# Changing a nanobody against a DUF427 protein

The target is a DUF427 domain-containing protein from Caulobacterales, possibly a single domain of it: MTKPDPNHPITVAPATTRWRAVFGGHVIADSADALVLNEKAYPPVIYFPREDVEMVFLSRTDRRTHCPHKGDAAYYTIARDGRIAENAVWTYETPYDHVAPIAGRLAFYPDQVELHAVDDAAVNPHHRETDVDAIVQHTDAGDGRSQREHWPANVETPGLDGGGR

The starting binder is a 118-residue nanobody: QVQLVESGGGLVQAGGSLRLSCAASGSIGGIYFLGWYRQAPGKERELVAAILAGGGLRYYADSVKGRFTISRDNAKNTVYLQMNSLKPEDTAVYYCAAPDPPFDEHYWGQGTQVTVSS

Structure prediction before any mutation:
């Protein structure tokens, strides 16, 4: 088991919005209980609980990878309505202790699966600023604008139009 | 294996512009994001800009926000970094990278020198 590396920070926190994963026009995951993993300066990764994923459309594959900081990943292929996305889903079934909350949760490659943040105030009302908190590393922009530009079409909150300038 | 092909560096006067490009290919499962890092002599490598592979979501370092724009080719995992209003402190080797979150593996280009003269 690898100890935490102070030069490779990883944090895991509850998502502050509902998240959906859409494959070929079909919702394959929909959760108010997703986790957001932040690792170094990388974009955040959304980890869905298995109970919120349509597992019937996912098939375990032989692909395996190893992360020195998170552990061994296993992969799934999505197949639905004649569409196939090979190895488009990963999971850490026995991650290292410092990232234990992601154990058994599923993450999706965003070039294969559309990911949408949906602002749903049903569970976490304190999150009104948190779509901002999770992705806003640059809120002090010189132009005074910032937060609505951070969630593009493939990762949306209500009202964002792709944030592209 | 991810392959990265980059171009576009050079020498430019302060206030000028350059455009860097990077194409990524060959991933199994997908590519999570593409980004540009830079390293000035004697300094740590820092993230400059990144774009999520599915499109849209963009990240910028505070020092370049408003001056640099990252964008992607609609067809494939190719990204561009438009660098405007360049300053001497932007002088660095710029690297394209495609980190893959399922494992701690960074794919890096060879780097391209950007030199901004005052």
């Amino acid at each position: 088991m690898t100890k935490p590396d102070p030069n490779h920070p990883i944090t895991v926190a509850p998502a502050t919005t509902r998240w959906r994963a859409v494959f070929g026009g079909h919702v394959i995951a929909d959760s108010a209980d997703a986790l957001v993993l932040n690792e170094k300066a990388y974009p955040p990764v959304i980890y869905f609980p298995r109970e919120d994923v349509e597992m019937v459309f996912l098939s375990r594959t032989d692909r395996r990878t190893h992360c020195p900081h998170k552990g061994d990943a296993a992969y799934y292929t999505i197949a639905r309505d004649g569409r196939i996305a090979e190895n488009a889903v990963w999971t850490y079934e026995t991650p290292y202790d410092h990232v234990a909350p992601i154990a058994g949760r599923l993450a999706f490659y965003p070039d294969q699966v559309e990911l949408h943040a949906v602002d749903d105030a049903a569970v976490n009302p304190h999150h009104r600023e948190t779509d901002v908190d999770a992705i806003v590393q640059h809120t002090d922009a010189g132009d005074g604008r910032s937060q609505r530009e951070h969630w593009p079409a493939n990762v949306e909150t209500p009202g964002l139009d792709g944030g592209g300038r | 294996q991810v392959q990265l092909v980059e171009s576009g560096g050079g020498l430019v006067q302060a206030g000028g512009s350059l455009r860097l490009s990077c194409a990524a290919s060959g991933s199994i499962g997908g590519i999570y994001f593409l980004g540009w890092y830079r390293q000035a002599p004697g300094k740590e490598r820092e993230l400059v800009a990144a774009i999520l592979a599915g499109g849209g979501l963009r990240y910028y370092a505070d020092s370049v926000k408003g001056r640099f724009t990252i964008s992607r080719d609609n067809a494939k995992n190719t990204v561009y970094l438009q660098m405007n209003s360049l300053k001497p402190e932007d002088t660095a080797v710029y690297y394209c990278a495609a980190p893959d979150p399922p494992f701690d593996e960074h794919y890096w280009g060879q780097g391209t020198q950007v030199t901004v003269s005052s």

The site combines target strands, bearing Glu39, Val45, Cys67, Tyr75 and Trp90, with loops bearing Tyr42, Pro43, Pro44, Tyr109 and Pro110. Numbering runs sequentially along each chain, without an antibody scheme. All structures and binding effects here come from computation, not experiment.

Each round changes the reference, the best design so far. Changed positions always belong to the binder. The first reference is the starting nanobody, whose placement on the target is uncertain.

## Round 1: p.Tyr32Gln/p.Leu57Asn

Tighter or looser binding after these changes in CDR1 and CDR2?

Result: Looser, by prediction. An aromatic ring and a hydrophobic side chain both give way to polar amides. Neither design docks reliably, so contacts cannot explain the decline.

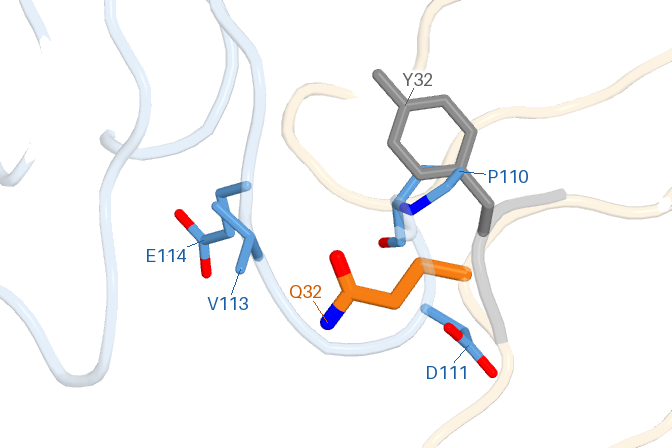
The p.Tyr32Gln change near target Pro110 and Asp111, with the old binder overlaid on the new pose (old side chain gray, new orange, target blue). Each close-up shows one of several predicted models, with close polar atoms joined by dashes; the description keeps to bonds found in a majority of the models.

## Round 2: p.Tyr32Phe/p.Asp100Thr

If the reference acquires this CDR1 and CDR3 pair, which way does binding move?

Result: Downward, most likely. Position 32 loses its hydroxyl and position 100 its negative charge. Placement remains uncertain, and either loss could matter.

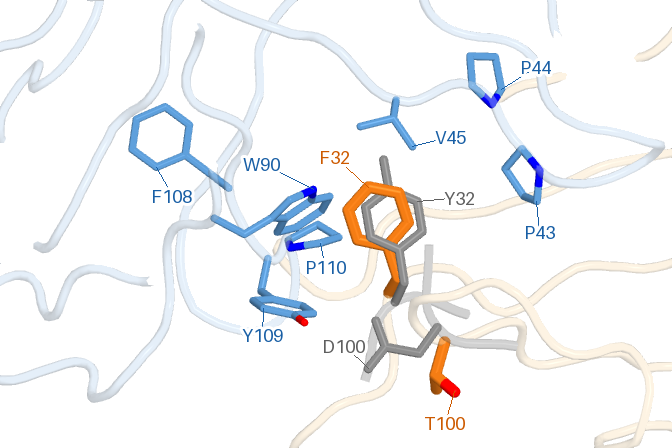
The p.Tyr32Phe/p.Asp100Thr changes with target Val45, Trp90, Tyr109 and Pro110.

## Round 3: p.Leu57Ser/p.Arg58Thr

Does a variant with these CDR2 changes lose grip on the target?

Result: No, its predicted grip tightens, and it becomes the reference. The binder now has a credible pose, yet neither Ser57 nor Thr58 contacts the target consistently. Any benefit from these smaller, neutral side chains is presumably indirect.

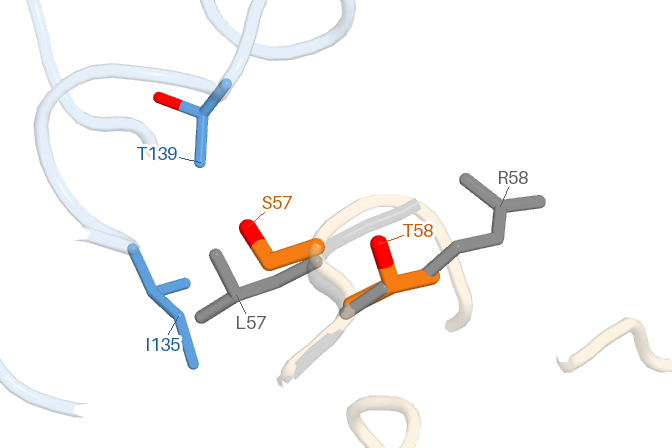
The p.Leu57Ser/p.Arg58Thr changes with target Ile135 and Thr139, the old binder overlaid on the new pose.

## Round 4: p.Gly54Thr

Should we expect this CDR2 change to boost binding?

Result: No, expect a decline. Gly54 grazes target Pro110 and Asp111, and with threonine the pose becomes uncertain. The loop may need glycine's small size or backbone freedom.

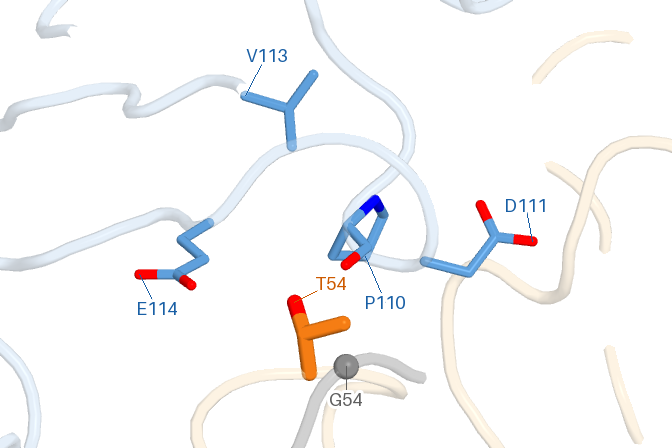
The p.Gly54Thr change overlaid on the earlier pose, beside target Pro110 and Asp111.

## Round 5: p.Ile31Lys/p.Ala50Gly

With these CDR1 and CDR2 changes, does the variant bind less or more avidly than the reference?

Result: Less avidly, in the model. Ile31 lightly touches target Tyr109, Pro110 and Asp111, while Ala50 brushes target Pro43. Lysine could in principle pair with Asp111, but the variant has no dependable pose. Losing nonpolar surface at either position may contribute.

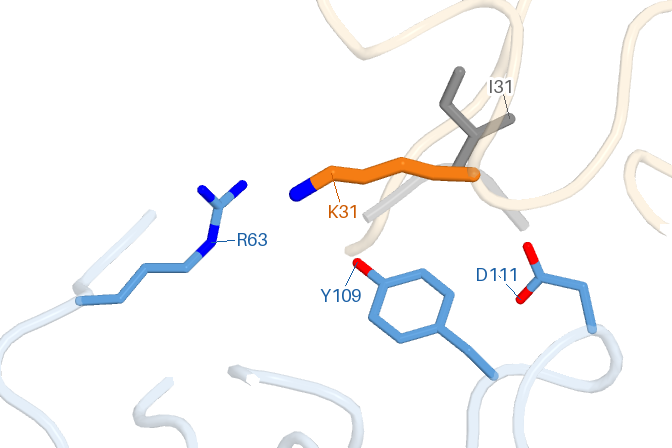
The p.Ile31Lys change with target Arg63, Tyr109 and Asp111.

## Round 6: p.Gly29Arg/p.Tyr32Leu

Is binding tighter or looser after these two CDR1 changes?

Result: Predicted to be much looser. In the reference, Tyr32 rests against target Val45, Trp90 and Pro110, while Gly29 skims target Asp111 and Gln112. The variant no longer docks convincingly. Leucine may fill this hydrophobic patch poorly, though the bulky arginine could also be responsible.

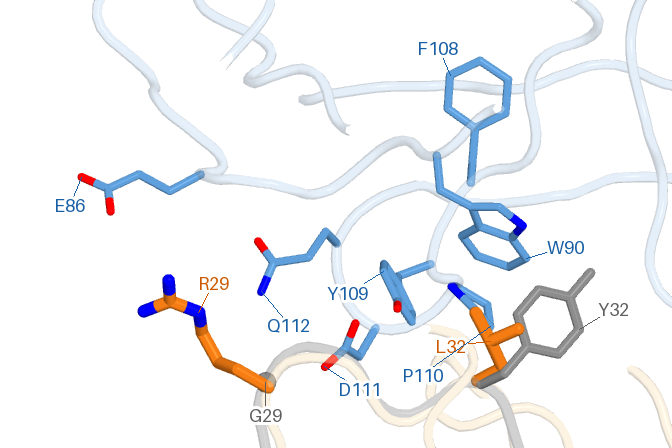
The p.Gly29Arg/p.Tyr32Leu changes overlaid on the earlier pose, with target Trp90, Pro110, Asp111 and Gln112.

## Round 7: p.Pro99Tyr

Suppose the reference gains this CDR3 change: where does binding go?

Result: Upward, most likely, and the change is kept. Pro99 has no consistent contact, whereas Tyr99 hydrogen-bonds to target Glu39 and packs against target Tyr42. A ring carrying a hydroxyl seems well suited to an acid beside an aromatic residue.

The binder also shifts. Its Leu47 and Tyr59 stop packing against target Ala41 and Pro43, respectively, and its Pro102 loses a backbone hydrogen bond to target Tyr92. The gain apparently outweighs these losses.

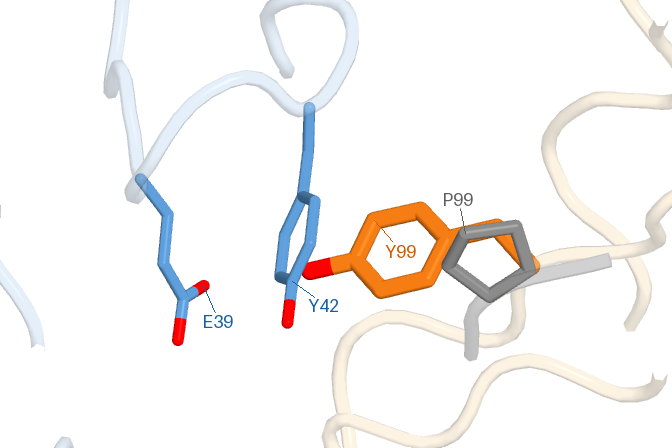
The p.Pro99Tyr change with target Glu39 and Tyr42.

## Round 8: p.Tyr32Ala/p.Ser57Thr

Would this CDR1 and CDR2 pair cost the binder its grip?

Result: Yes, the modelled grip loosens sharply, and the pose becomes uncertain. Tyr32 in the reference packs against target Val45, Trp90, Pro110 and Leu115 and hydrogen-bonds to the target's Ile46 backbone. Alanine can replace little of that. Ser57 only brushes target Trp19 and Leu115, so the missing ring is the likelier cause, though it is not tested alone.

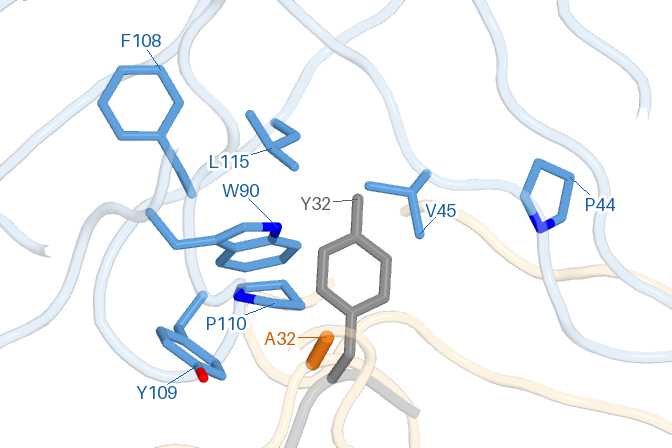
The p.Tyr32Ala change with target Val45, Trp90, Pro110 and Leu115.

## Round 9: p.Leu52Thr/p.Tyr59Phe

Is a boost in binding likely from these CDR2 changes?

Result: No, expect a steep decline. Leu52 packs against target Pro110 and Leu115, but the shorter threonine reaches only Pro110. Tyr59 rests on target Pro44, whereas phenylalanine merely grazes target Ala41. Binder Leu47 also loses its packing against target Pro43. Thinner coverage of these nonpolar surfaces plausibly explains the drop.

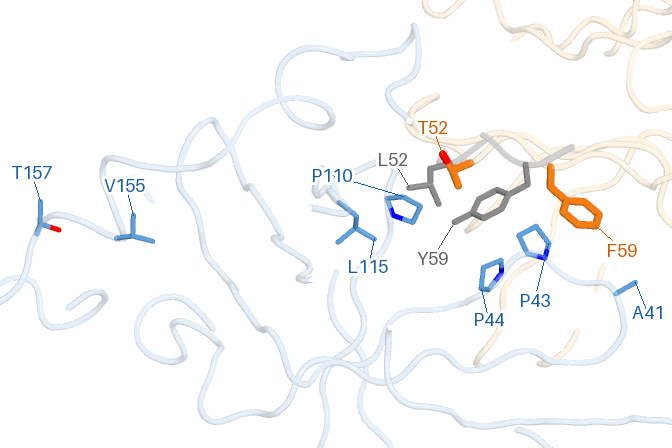
The p.Leu52Thr/p.Tyr59Phe changes with target Ala41, Pro44, Pro110 and Leu115.

## Round 10: p.Tyr99Ala/p.His106Phe

Does this CDR3 variant bind more avidly than the reference, or less?

Result: Less avidly, by prediction. Ala99 gives up tyrosine's contacts with target Glu39 and Tyr42, while Phe106 packs against Tyr42 as histidine does. Binder Asp104 gains a hydrogen bond to Tyr42, but binder Leu47, Pro101 and Pro102 lose packing against target Pro43, Trp90 and Tyr75, respectively. The outcome fits the value of Tyr99 seen in round 7.

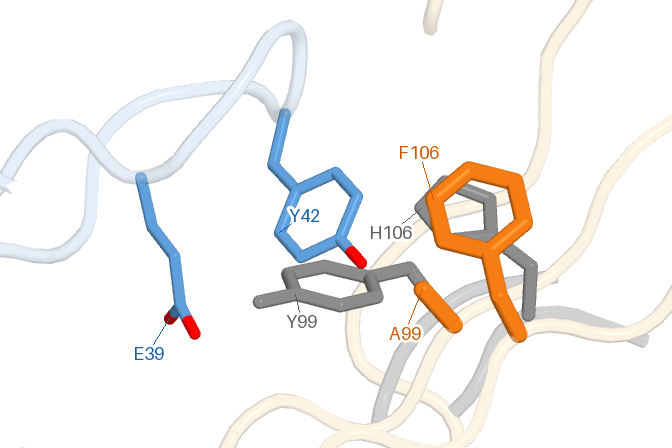
The p.Tyr99Ala/p.His106Phe changes with target Glu39 and Tyr42.

## Round 11: p.Tyr59Ile/p.Pro102Leu

Tighter or looser binding with this CDR2 and CDR3 pair?

Result: Looser, in the model. Ile59 packs against target Pro43 in place of Pro44, and Leu102 retains proline's partners, target Tyr75, Trp90 and Tyr109. However, the pose shifts and binder Asp104 loses its packing against target Cys67. Proline's rigidity may help shape CDR3, but the two changes cannot be separated.

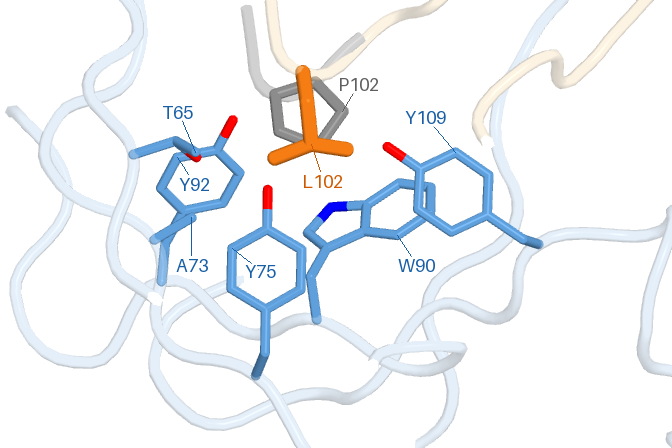
The p.Pro102Leu change with target Tyr75, Trp90 and Tyr109.

## Round 12: p.Phe103Thr/p.His106Asp

If the reference takes on these CDR3 changes, which direction does binding move?

Result: Strongly upward, most likely, giving a new reference. Thr103 keeps phenylalanine's contact with target Thr65, and Asp106 only brushes target Tyr42, against which histidine packs.

The new contacts arise elsewhere as the binder shifts. Its framework Tyr37 hydrogen-bonds to the backbone of target Ala41, its Phe33 trades target Pro44 for Tyr42, and its Tyr59 picks up target Pro43 as Leu47 leaves it. Smaller side chains may let the binder settle more closely, although neither change can be credited alone.

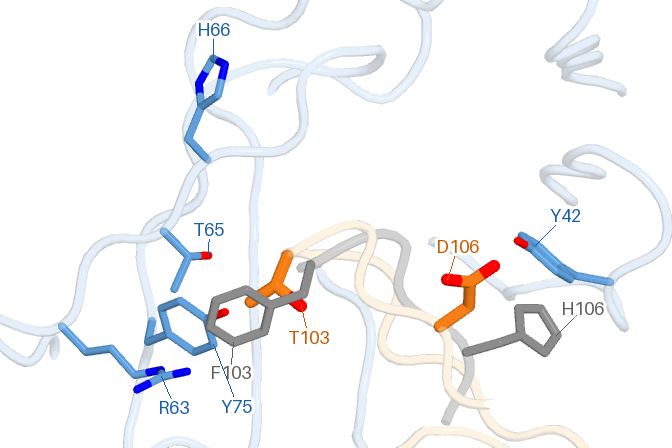
The p.Phe103Thr/p.His106Asp changes with target Tyr42 and Thr65.

## Round 13: p.Tyr32Asn/p.Tyr59Glu

Does the binder lose grip with these CDR1 and CDR2 changes?

Result: Yes, its predicted grip loosens greatly. Asn32 keeps target Pro110 but loses Val45 and Trp90. Glu59 just grazes target Pro44, where tyrosine covers both Pro43 and Pro44.

In the shifted pose, binder Asp106 gains packing and a hydrogen bond with target Tyr42, but binder Phe33 loses that residue and Leu52 loses target Pro110. Polar side chains appear to be poor substitutes for rings on these hydrophobic patches.

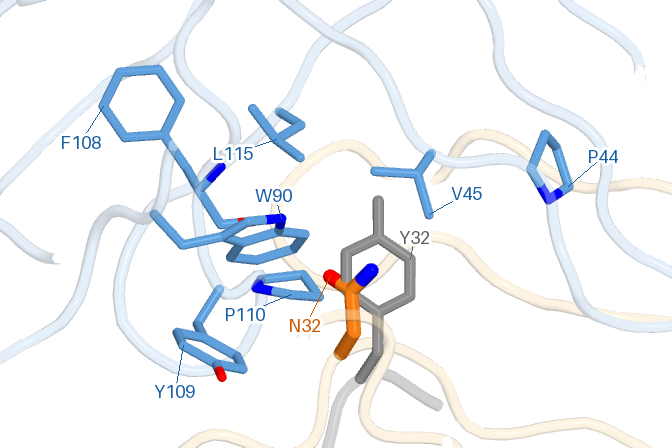
The p.Tyr32Asn change with target Val45, Trp90 and Pro110.

## Round 14: p.Gly54Tyr

Can we expect a boost in binding from this CDR2 change?

Result: No, expect a large decline. Where glycine barely reaches target Pro110 and Asp111, Tyr54 packs against both, plus Val113 and Glu114, and forms a backbone-to-backbone hydrogen bond with Pro110. The pose shifts, adding packing between binder Tyr32 and target Pro44, and between binder Ala53 and target Asp111.

These added contacts do not explain the loss. Taken with round 4, the outcome suggests that this loop needs glycine's compactness or flexibility.

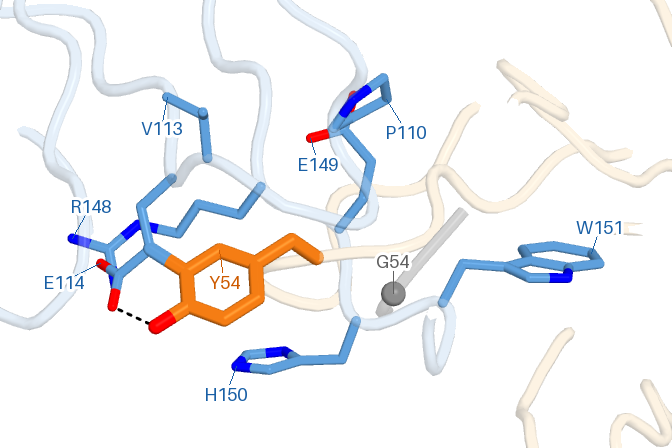
The p.Gly54Tyr change with target Pro110, Val113 and Glu114, the old binder overlaid on the new pose.

## Round 15: p.Thr58Val/p.Pro101Tyr

Is binding less or more avid with this CDR2 and CDR3 pair?

Result: Far less avid, by prediction. Position 58 makes no lasting contact either way. Pro101 packs against target Val45 and Trp90, and its backbone hydrogen-bonds to target Lys70 and Tyr92.

Tyr101 keeps all but the Tyr92 bond, adds packing against target Glu39 and Tyr42, and hydrogen-bonds to the target's Pro43 backbone. The pose shifts, however. The larger ring may crowd the region used by binder Tyr99, or the loop may miss proline's stiffness; an effect of valine remains possible.

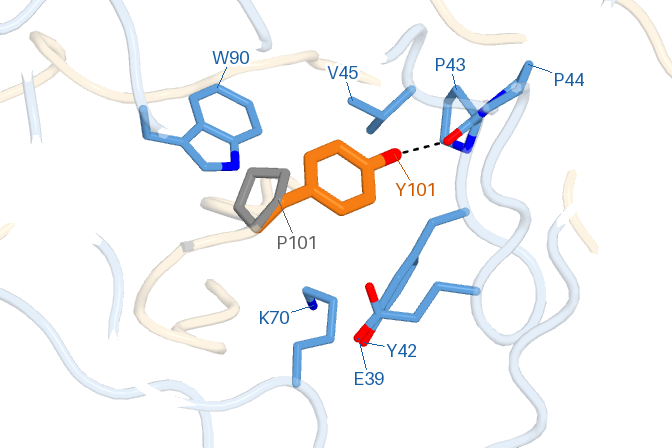
The p.Pro101Tyr change with target Glu39, Tyr42, Val45, Lys70 and Trp90.

## The resulting design

The best design comes from round 12 and carries p.Leu57Ser/p.Arg58Thr/p.Pro99Tyr/p.Phe103Thr/p.His106Asp. It is predicted to bind far better than the start, with a confidently modelled interface.

Its sequence is: QVQLVESGGGLVQAGGSLRLSCAASGSIGGIYFLGWYRQAPGKERELVAAILAGGGSTYYADSVKGRFTISRDNAKNTVYLQMNSLKPEDTAVYYCAAYDPPTDEDYWGQGTQVTVSS

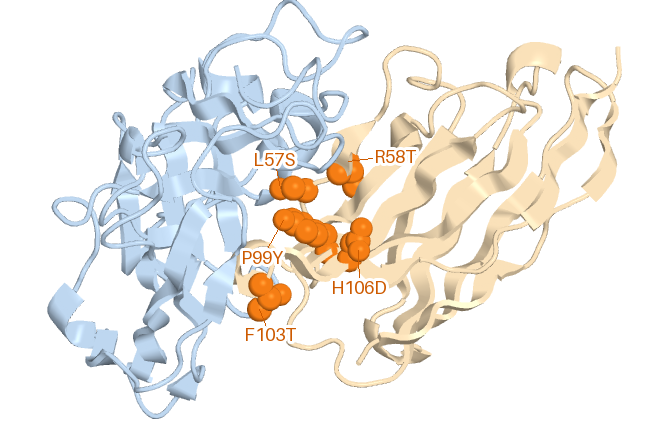
The whole final complex, with the target pale blue, the binder pale orange and side chains differing from the start as orange spheres.

## What this target wants

The predictions favor rings and nonpolar side chains over the target's hydrophobic surface. Binder Tyr32 covers target Val45, Trp90 and Pro110, with Leu52 also against Pro110. Binder Phe33, Ala50 and Tyr59 share the target's Tyr42–Pro44 stretch, and Tyr37 bonds to the target's Ala41 backbone.

In CDR3, the clearest preference is tyrosine at 99, meeting target Glu39 and Tyr42. Binder Asp100 hydrogen-bonds to target Tyr109. The compact, rigid Pro101 and Pro102 flank target Trp90 while their backbones bond to target Lys70, Tyr92 and Cys67. Binder Asp104 packs against target Cys67 and Pro68, although its charge lies close to that of target Glu39, a possible repulsion.

Small polar residues are favored as pairs at binder positions 57 and 58 and at 103 and 106. The predictions argue against enlarging Gly54 and, on evidence from paired changes only, against replacing Tyr32, Leu52, Tyr59, Pro101 or Pro102. Extra contacts alone are a poor guide, since bulky replacements can touch more of this target and still lower predicted binding.